Side chains at the interface of an antibody Fv and a sulfur carrier protein

The target is the molybdopterin synthase sulfur carrier subunit from Actinomyces: MPPSPETASTAHAESLPETSSESPPETLSVTLRYFAAAAEAAGHPEERLDLPAGTTLAGLREQLAGRDLEMARVIPICSFLVNSVSTPADSLTPLAHGDAVDVLPPFAGG

The starting Fv, numbered sequentially along each chain, is: VH: QVQLQESGPGLVKPSQTLSLTCSFSGFSLRTSFYIAGWIRQPSGKGLEWLAHIIMSINTFYNPSLKSRLTISKDTSKNQVSLKITSVTAADTAVYFCARLNLESEFTWSWGQGTLVTVSS VL: DIQMTQSTSSLSASVGDRVTITCRASQSVSNRLNWYQQKPGKAVKLLIYWASSLQSGVPSRFSGSGSGTDYTLTISSLQQEDFATYFCQQDYSSAFTFGQGTKLEIK

Predicted starting complex, target first:
């Protein structure tokens, strides 16, 4: 059994080609673009984020909301576009490498 | 309706570990967006924030007490817990849990509080 | 940490009076300021959130105002049941700090 992600194992595995077994989990990279209050909360209008393969939009939302207090207050009420397509915030479809995710807070007058 | 209930030992001896549990009803730690945390109030004194957790991901502690505090969650029991190690009489207080709703009005809901007395 | 200061620790007033309680933050909290009421031996009750928003079920005689570092809680016509201690609290930063409290005593 491979060690858990939280375990810092430095033991080198002597296995066949690196893609056979015990490979580190693949990661994927997405580009987040933040708008209005979401950009203010994030502290920047855009970022690239590396995520474990299999991460869903729902999982991404949890990770973003858990960063700090500013993000905790904005992310839960935002809409999301994945590659310019409106996507339910609780979607369990895995994100793909290279996906563009737009984060759109509701707009308030004034 | 969201309700919070603190549970604690009532009396703890000095140098022991104080363990507190907050049970939630009316919302789910697994599926909701929240901040949950602990505040205490010594008799006749003000309110002191102790610790909180954002979405079961990041924890934050009062810097003056950080080395003695551990906040944790159990989503299967819908509970958030606090441990305070090496207690002294200064830790005698009413302990409150509280939850900030991140999905709507961004309001804090508080438990009723549970008194913990540290005494030999 | 952001310190919250309630310069008045105790205030006496009569039923029917207009009462104002102040709270100053050591730096701007951008209206992320809450007001609570606490009666002796009782749970803490949220009155005002986001500086000026009235919590559901709270009488309209309570109001909040202010911005930046300076905030106020106003009770427009004091009632017998308003005898309590009032706390401000900021939830702008990750260290949710409270004012020391203002005890409102009814003459």
């Amino acid at each position: 059994m491979p060690p858990s992600p939280e375990t810092a194992s430095t033991a080198h595995a002597e296995s066949l080609p690196e893609t056979s077994s015990e490979s580190p989990p693949e990661t994927l990279s997405v580009t987040l673009r933040y708008f209005a209050a979401a950009a203010e909360a994030a502290g920047h209008p855009e970022e690239r984020l590396d995520l474990p393969a299999g991460t869903t939009l729902a999982g991404l939302r949890e990770q973003l909301a858990g960063r700090d207090l500013e993000m905790a207050r904005v992310i839960p009420i935002c809409s999301f576009l994945v590659n310019s397509v409106s996507t339910p915030a609780d979607s369990l479809t895995p994100l793909a490498h290279g996906d563009a995710v737009d984060v759109l807070p509701p707009f308030a007058g004034g | 309706q969201v309700q919070l209930q603190e549970s604690g030992p009532g009396l703890v001896k000095p140098s022991q570990t104080l363990s507190l549990t907050c049970s939630f009803s009316g919302f789910s730690l697994r599926t909701s967006f929240y901040i949950a945390g602990w505040i205490r109030q010594p008799s006749g004194k003000g309110l002191e924030w102790l610790a909180h957790i954002i979405m079961s991901i990041n924890t934050f502690y009062n810097p003056s007490l950080k080395s003695r505090l551990t906040i944790s969650k159990d989503t299967s029991k819908n509970q958030v817990s606090l441990k305070i190690t090496s207690v002294t009489a200064a830790d005698t207080a009413v302990y409150f849990c509280a939850r900030l709703n991140l999905e709507s009005e961004f309001t804090w809901s508080w438990g009723q509080g549970t008194l913990v007395t540290v005494s030999s | 940490d952001i310190q919250m200061t309630q310069s008045t620790s105790s205030l006496s007033a009569s039923v029917g009076d207009r009462v104002t309680i102040t709270c100053r933050a050591s730096q701007s909290v951008s209206n992320r300021l809450n007001w609570y009421q606490q009666k002796p031996g009782k749970a803490v009750k949220l009155l005002i959130y986001w500086a000026s928003s009235l919590q559901s079920g709270v009488p309209s005689r309570f109001s909040g105002s202010g911005s930046g570092t300076d905030y106020t809680l106003t009770i427009s016509s004091l009632q017998q049941e308003d005898f309590a201690t009032y706390f401000c609290q900021q939830d702008y930063s990750s260290a949710f700090t409270f004012g020391q409290g203002t005890k409102l005593e009814i003459k």

Every structure here is predicted, and every effect comes from a computed assessment of the interface rather than a measurement.

The first mutant carries VH p.Phe33Asn in CDR-H1, where the phenylalanine rests against target Arg61, Ala65 and Pro76. Relative to the starting design, our initial template, its predicted effect is to reduce binding. No reliable pose emerges, but a small polar amide probably cannot cover the surface that the ring does. The template keeps its phenylalanine.

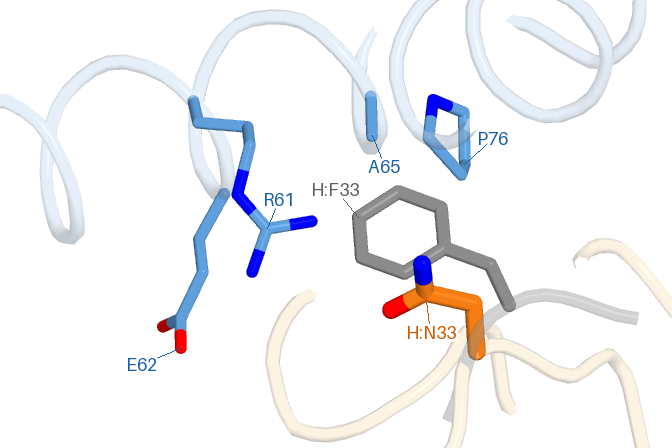
VH p.Phe33Asn is shown with the old side chain in gray, the new one in orange, and target Arg61, Glu62, Ala65 and Pro76 in blue. Only one of the repeated predictions is pictured each time, with dashes for its possible hydrogen bonds; a bond that most other predictions lack is treated as absent in the text.

In CDR-L3, VL p.Ser94Trp replaces a serine that only grazes target Leu69. Grafting it onto the template loosens the modelled grip on the target, so it is set aside. The complex is too uncertain to assign contacts, though the indole may be too bulky for this site.

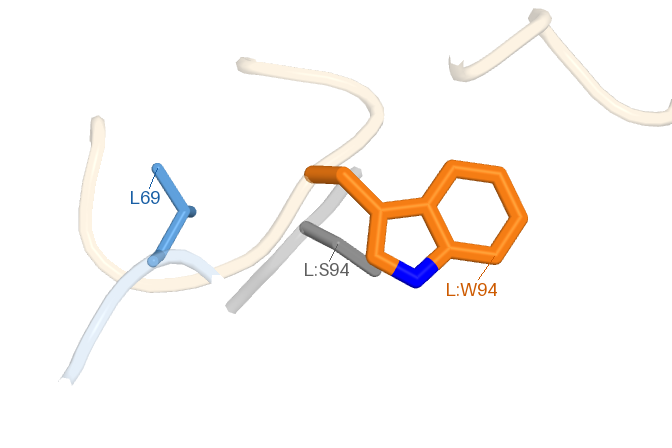
VL p.Ser94Trp appears beside target Leu69.

The next mutant pairs VH p.Ile35Val with VH p.Phe106Leu. The isoleucine, in CDR-H1, brushes target Leu69, while the phenylalanine, in CDR-H3, lies against target Arg73 and Ile77. Predicted binding is enhanced, and this mutant becomes the template. The valine keeps the light touch on Leu69, the leucine retains Arg73 but not Ile77, and VH Ile57 loses target Glu62. Smaller hydrophobic side chains may fit more easily, but the contacts do not explain the gain, and neither substitution can be credited alone.

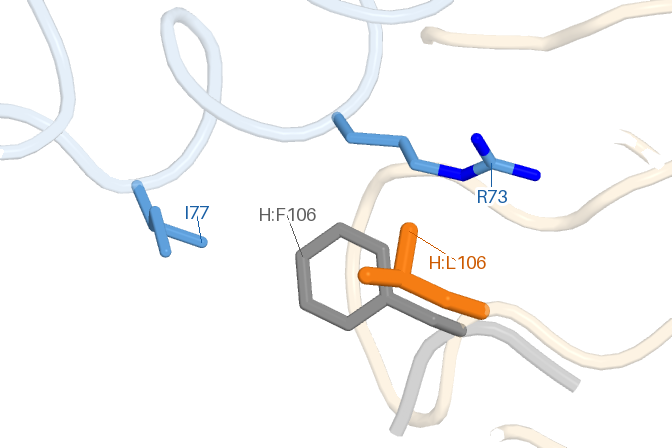
VH p.Phe106Leu is drawn with target Arg73 and Ile77.

VH p.Ile57Leu alters a CDR-H2 residue that sits against target Gly66. What this does to computed binding is reduce it sharply, and the isoleucine stays. The mutant has no dependable pose. Because the two residues are isomers, the likely issue is shape: moving the branch away from the beta carbon could disturb the loop or its fit against the target helix.

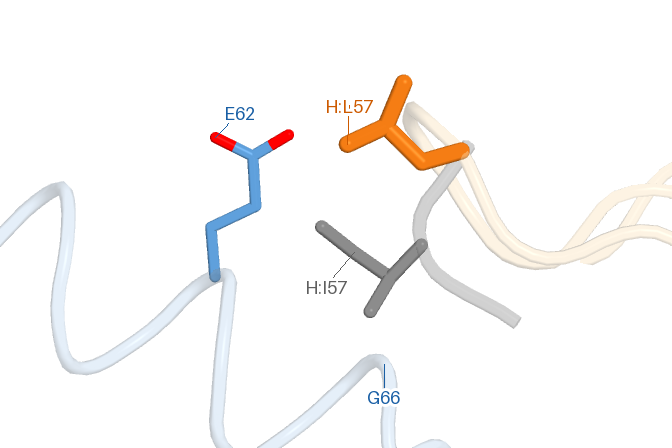
VH p.Ile57Leu is seen near target Glu62 and Gly66.

VL p.Ser94Asp changes a serine that has no consistent target contact in the current template. Adding it improves the predicted grip, and it is carried forward. The aspartate forms a hydrogen bond to the backbone of target Leu69, and VL Trp50 now meets target Arg73. Leu69 begins a helical stretch, where backbone NH groups often lack partners, so a carboxylate plausibly makes a good acceptor there.

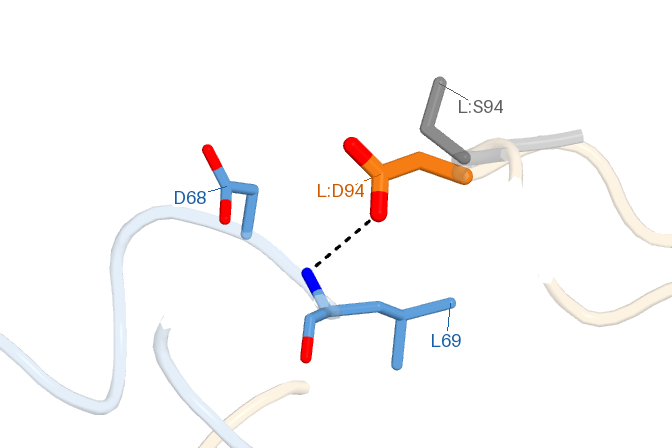
VL p.Ser94Asp is shown with target Asp68 and Leu69.

VH p.Phe33Tyr and VH p.Leu106Pro come together. In the template, the phenylalanine contacts target Arg61, Glu62, Ala65 and Pro76, and the leucine contacts target Arg73. Modelled binding is diminished, and neither is kept. The tyrosine hydrogen bonds to Arg61 and retains Ala65 and Pro76, while the proline scarcely reaches Arg73. Lost packing or a constrained CDR-H3 may outweigh the new bond, although the tyrosine could itself be unfavorable.

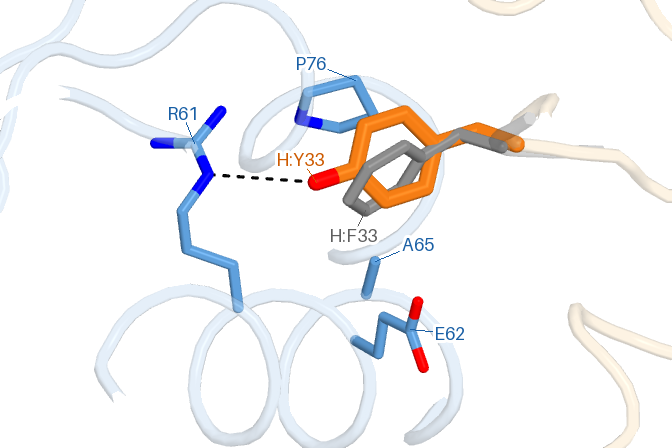
VH p.Phe33Tyr appears among target Arg61, Glu62, Ala65 and Pro76.

In CDR-H2, VH p.Met55Thr replaces a side chain lying across target Ala65 and Gly66. Its predicted effect relative to the template is to reduce binding, so the methionine remains. Threonine makes no lasting contact with the target, probably because it is too short to reach the helix.

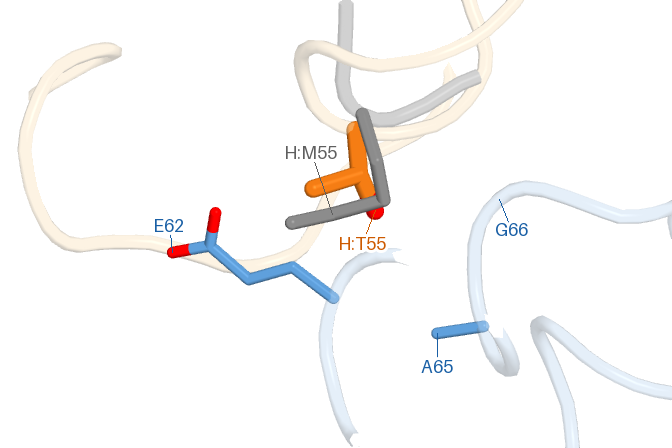
VH p.Met55Thr is drawn with target Glu62, Ala65 and Gly66.

VH p.Leu102His changes a CDR-H3 residue that touches target Ala72 and Pro76. Grafting it onto the template leaves the computed grip essentially unchanged, and the leucine is retained. The histidine keeps Pro76 and hydrogen bonds to the backbone of Ala72. Elsewhere, VH Ile54 gains target Ala72 and VH Trp108 gains target Leu69, but VH Met55 and VL Trp50 lose their packing, and VL Asp94 approaches the like charge of target Asp68. These gains and losses may roughly cancel.

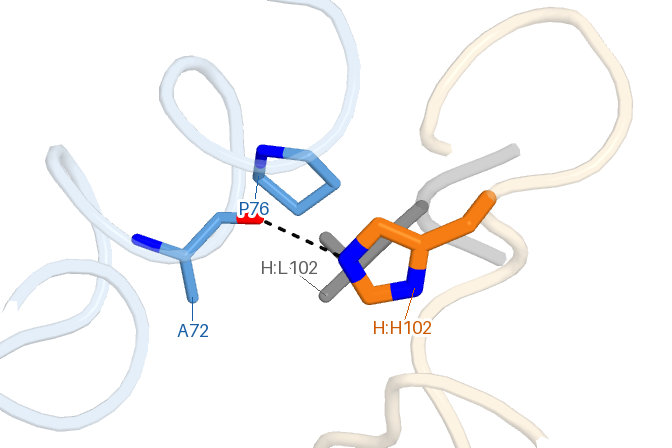
VH p.Leu102His is shown with target Ala72 and Pro76, with the old binder laid onto the new pose.

VL p.Arg32Glu reverses a charge in CDR-L1. The arginine forms a salt bridge with target Glu70 and lies against target Arg73 despite their like charges. Predicted binding is diminished, and the template stands. The glutamate packs against Arg73 and forms a salt bridge with it, and VL Asp94 gains contact with target Asp68. However, the Glu70 bridge is gone, and VL Trp50 leaves Arg73. The original pairing seems to be worth more than its replacement.

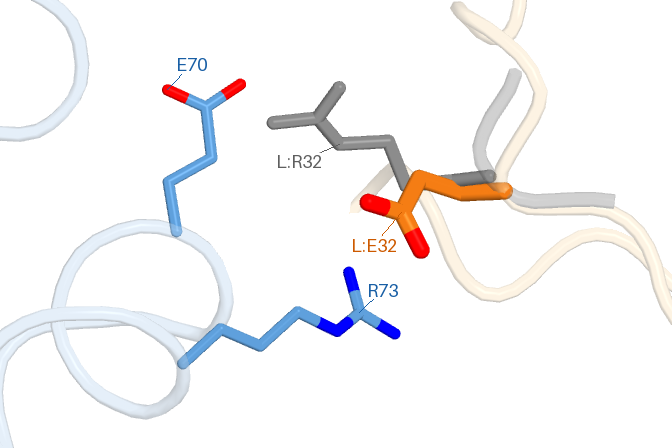
VL p.Arg32Glu appears with target Glu70 and Arg73.

Another mutant combines VH p.Phe33Val with VL p.Ser93Phe. The phenylalanine being replaced covers target Arg61, Glu62, Ala65 and Pro76, while the CDR-L3 serine just skims target Leu69. The pair is expected to reduce binding greatly and is dropped. No trustworthy pose is available. Losing the VH ring would fit the earlier asparagine result, but added bulk in VL may also contribute.

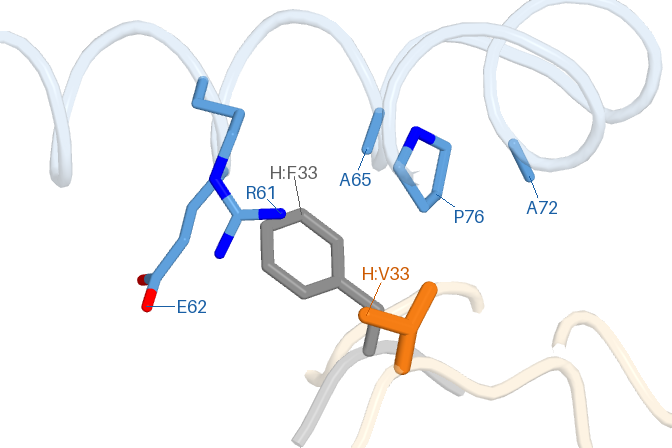
VH p.Phe33Val is seen among target Arg61, Glu62, Ala65, Ala72 and Pro76.

VL p.Asp94Gly removes the side chain that hydrogen bonds to the backbone of target Leu69. Placing it in the template greatly loosens the predicted grip, so the aspartate stays. Glycine has no stable target contact, although VH Asn58 gains packing against target Gly66. The missing hydrogen bond is the likely cost, perhaps compounded by a more flexible loop.

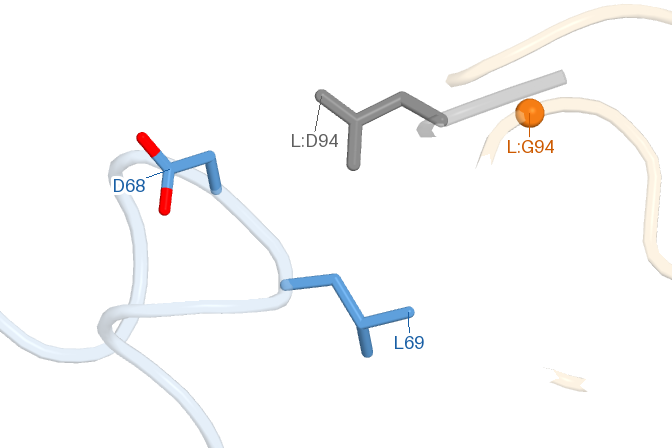
VL p.Asp94Gly is drawn beside target Asp68 and Leu69.

VH p.Leu102Lys and VL p.Asp94Ile together replace the leucine on target Ala72 and Pro76 and the aspartate bonded to target Leu69. Computed binding is severely diminished, and both are discarded. The Fv cannot be placed with confidence. An isoleucine side chain cannot accept a hydrogen bond, and lysine brings charge to a nonpolar patch, so either or both could be responsible.

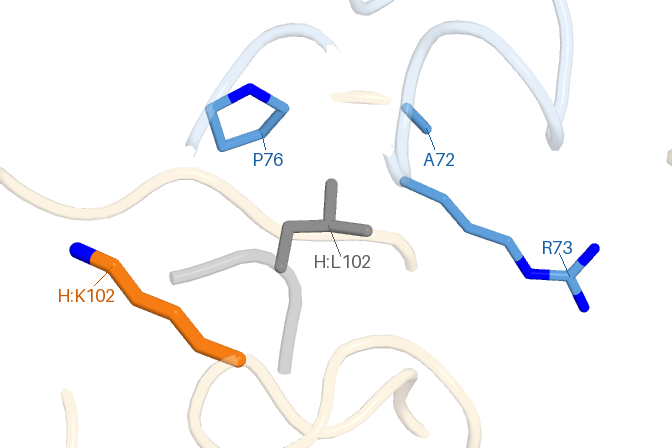
VH p.Leu102Lys is shown near target Ala72, Arg73 and Pro76.

VH p.Ile54Gln alters a CDR-H2 residue nestled against target Gly66 and Asp68, where a helix gives way to a loop. What this does to predicted binding is reduce it steeply, and the template is unchanged. The pose is unreliable, so we can only infer that this turn suits a compact hydrophobic group better than a flexible polar one.

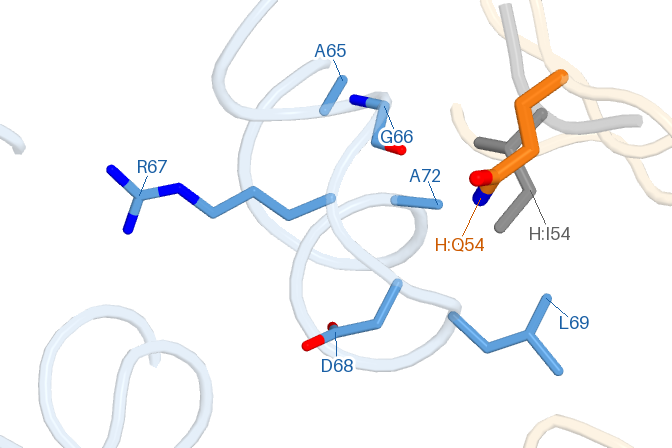
VH p.Ile54Gln, laid onto the earlier design's pose, appears with target residues including Gly66, Asp68 and Leu69.

In CDR-L3, VL p.Phe96Leu replaces a ring that leans on target Leu69. Grafting it onto the template improves the modelled grip, and the mutant becomes the new template. The leucine still contacts Leu69, now joined by VH His52. VH Phe60 gains target Asp68, and VH Met55 shifts from target Ala65 and Gly66 to Glu62. A smaller side chain in VL may let CDR-H2 settle more favorably against the target.

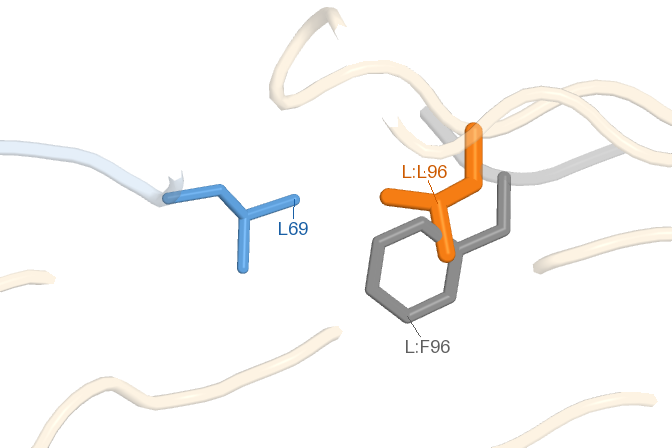
VL p.Phe96Leu is drawn with target Leu69.

VH p.Phe60Trp is paired with VL p.Asp91Phe. The CDR-H2 phenylalanine touches target Asp68, while the CDR-L3 aspartate holds target Arg73 through a salt bridge and a backbone hydrogen bond. Predicted binding is greatly diminished, and neither substitution is adopted. The tryptophan still meets Asp68, but the new VL phenylalanine merely rests against Arg73. VH Asn58 gains packing on target Gly66, while VH Ile57 loses target Gln63 and VL Tyr92 loses target Glu70. Losing the polar bonds to Arg73 is a plausible cause, though the pair does not isolate it.

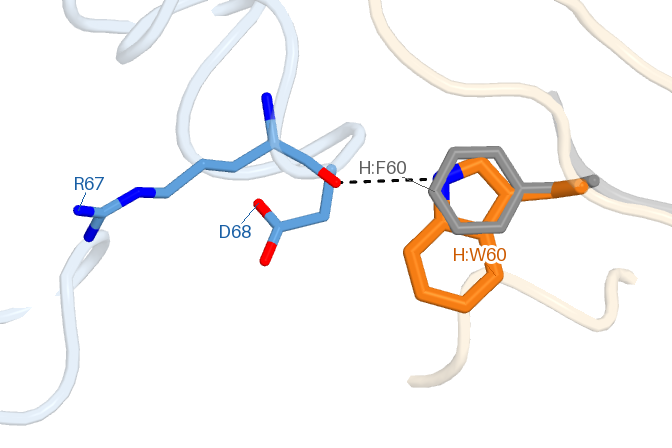
VH p.Phe60Trp is shown beside target Arg67 and Asp68.

VH p.Phe60Gln exchanges the ring that touches target Asp68 for an amide. Relative to the template, it is expected to reduce binding, so the phenylalanine stays. The glutamine finds no steady partner on the target. VH Met55 regains target Ala65 and Gly66, but VH Ile57 loses target Glu62, and VL Asp94 loses its packing on target Leu69 while drawing away from the charge of target Asp68. The ring probably helps to seat this part of the interface.

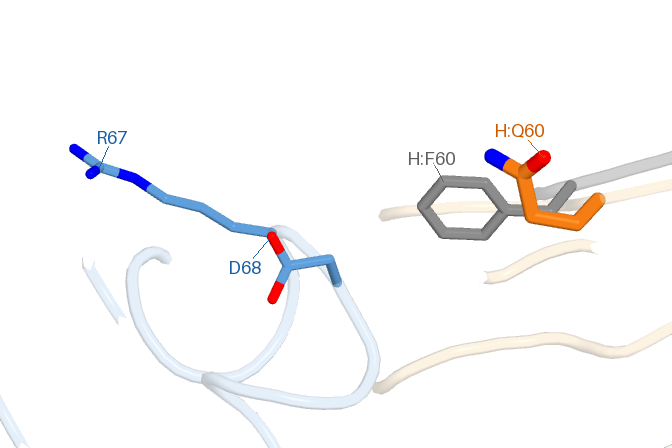
VH p.Phe60Gln appears with target Arg67 and Asp68.

The best design overall carries VH p.Ile35Val, VH p.Phe106Leu, VL p.Ser94Asp and VL p.Phe96Leu. It has a confidently modelled interface and is predicted to bind far better than the starting Fv.

Its sequence is: VH: QVQLQESGPGLVKPSQTLSLTCSFSGFSLRTSFYVAGWIRQPSGKGLEWLAHIIMSINTFYNPSLKSRLTISKDTSKNQVSLKITSVTAADTAVYFCARLNLESELTWSWGQGTLVTVSS VL: DIQMTQSTSSLSASVGDRVTITCRASQSVSNRLNWYQQKPGKAVKLLIYWASSLQSGVPSRFSGSGSGTDYTLTISSLQQEDFATYFCQQDYSDALTFGQGTKLEIK

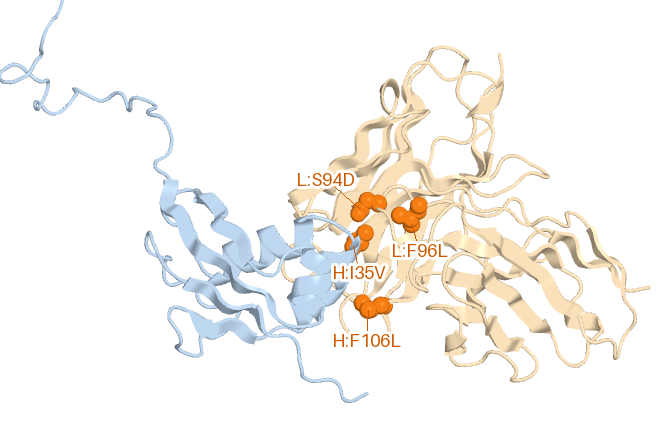
The whole final complex is shown with the target in pale blue, the binder in pale orange, and side chains that differ from the start as orange spheres.

Against this target, the predictions favor a few well-placed polar groups amid closely fitted packing. On VL, they favor Asp94 to bond with the backbone of target Leu69, even with target Asp68 nearby, and Arg32 to pair with target Glu70. VL Asp91, which pairs with target Arg73, also appears worth keeping, though that evidence comes from a double mutant. Against the side chain of target Leu69, leucine is preferred to phenylalanine at VL position 96.

On VH, the predictions favor the aromatic Phe33 over target Arg61, Ala65 and Pro76, and Phe60 beside target Asp68. The branched Ile54 and Ile57 and the long Met55 suit the target stretch from Glu62 to Leu69, where VH Asn58 adds hydrogen bonds to the backbone. The smaller VH Val35 and Leu106 are favored as a pair, and VH position 102 accepts leucine or histidine.

The computed results argue against replacing VH Phe33, Ile54, Met55 or Phe60 with small or flexible polar residues, reversing the charge at VL position 32, and putting glycine or tryptophan at VL position 94. Even leucine for isoleucine at VH position 57 carries a large predicted cost, so a side chain needs to match this surface in shape as well as in chemistry.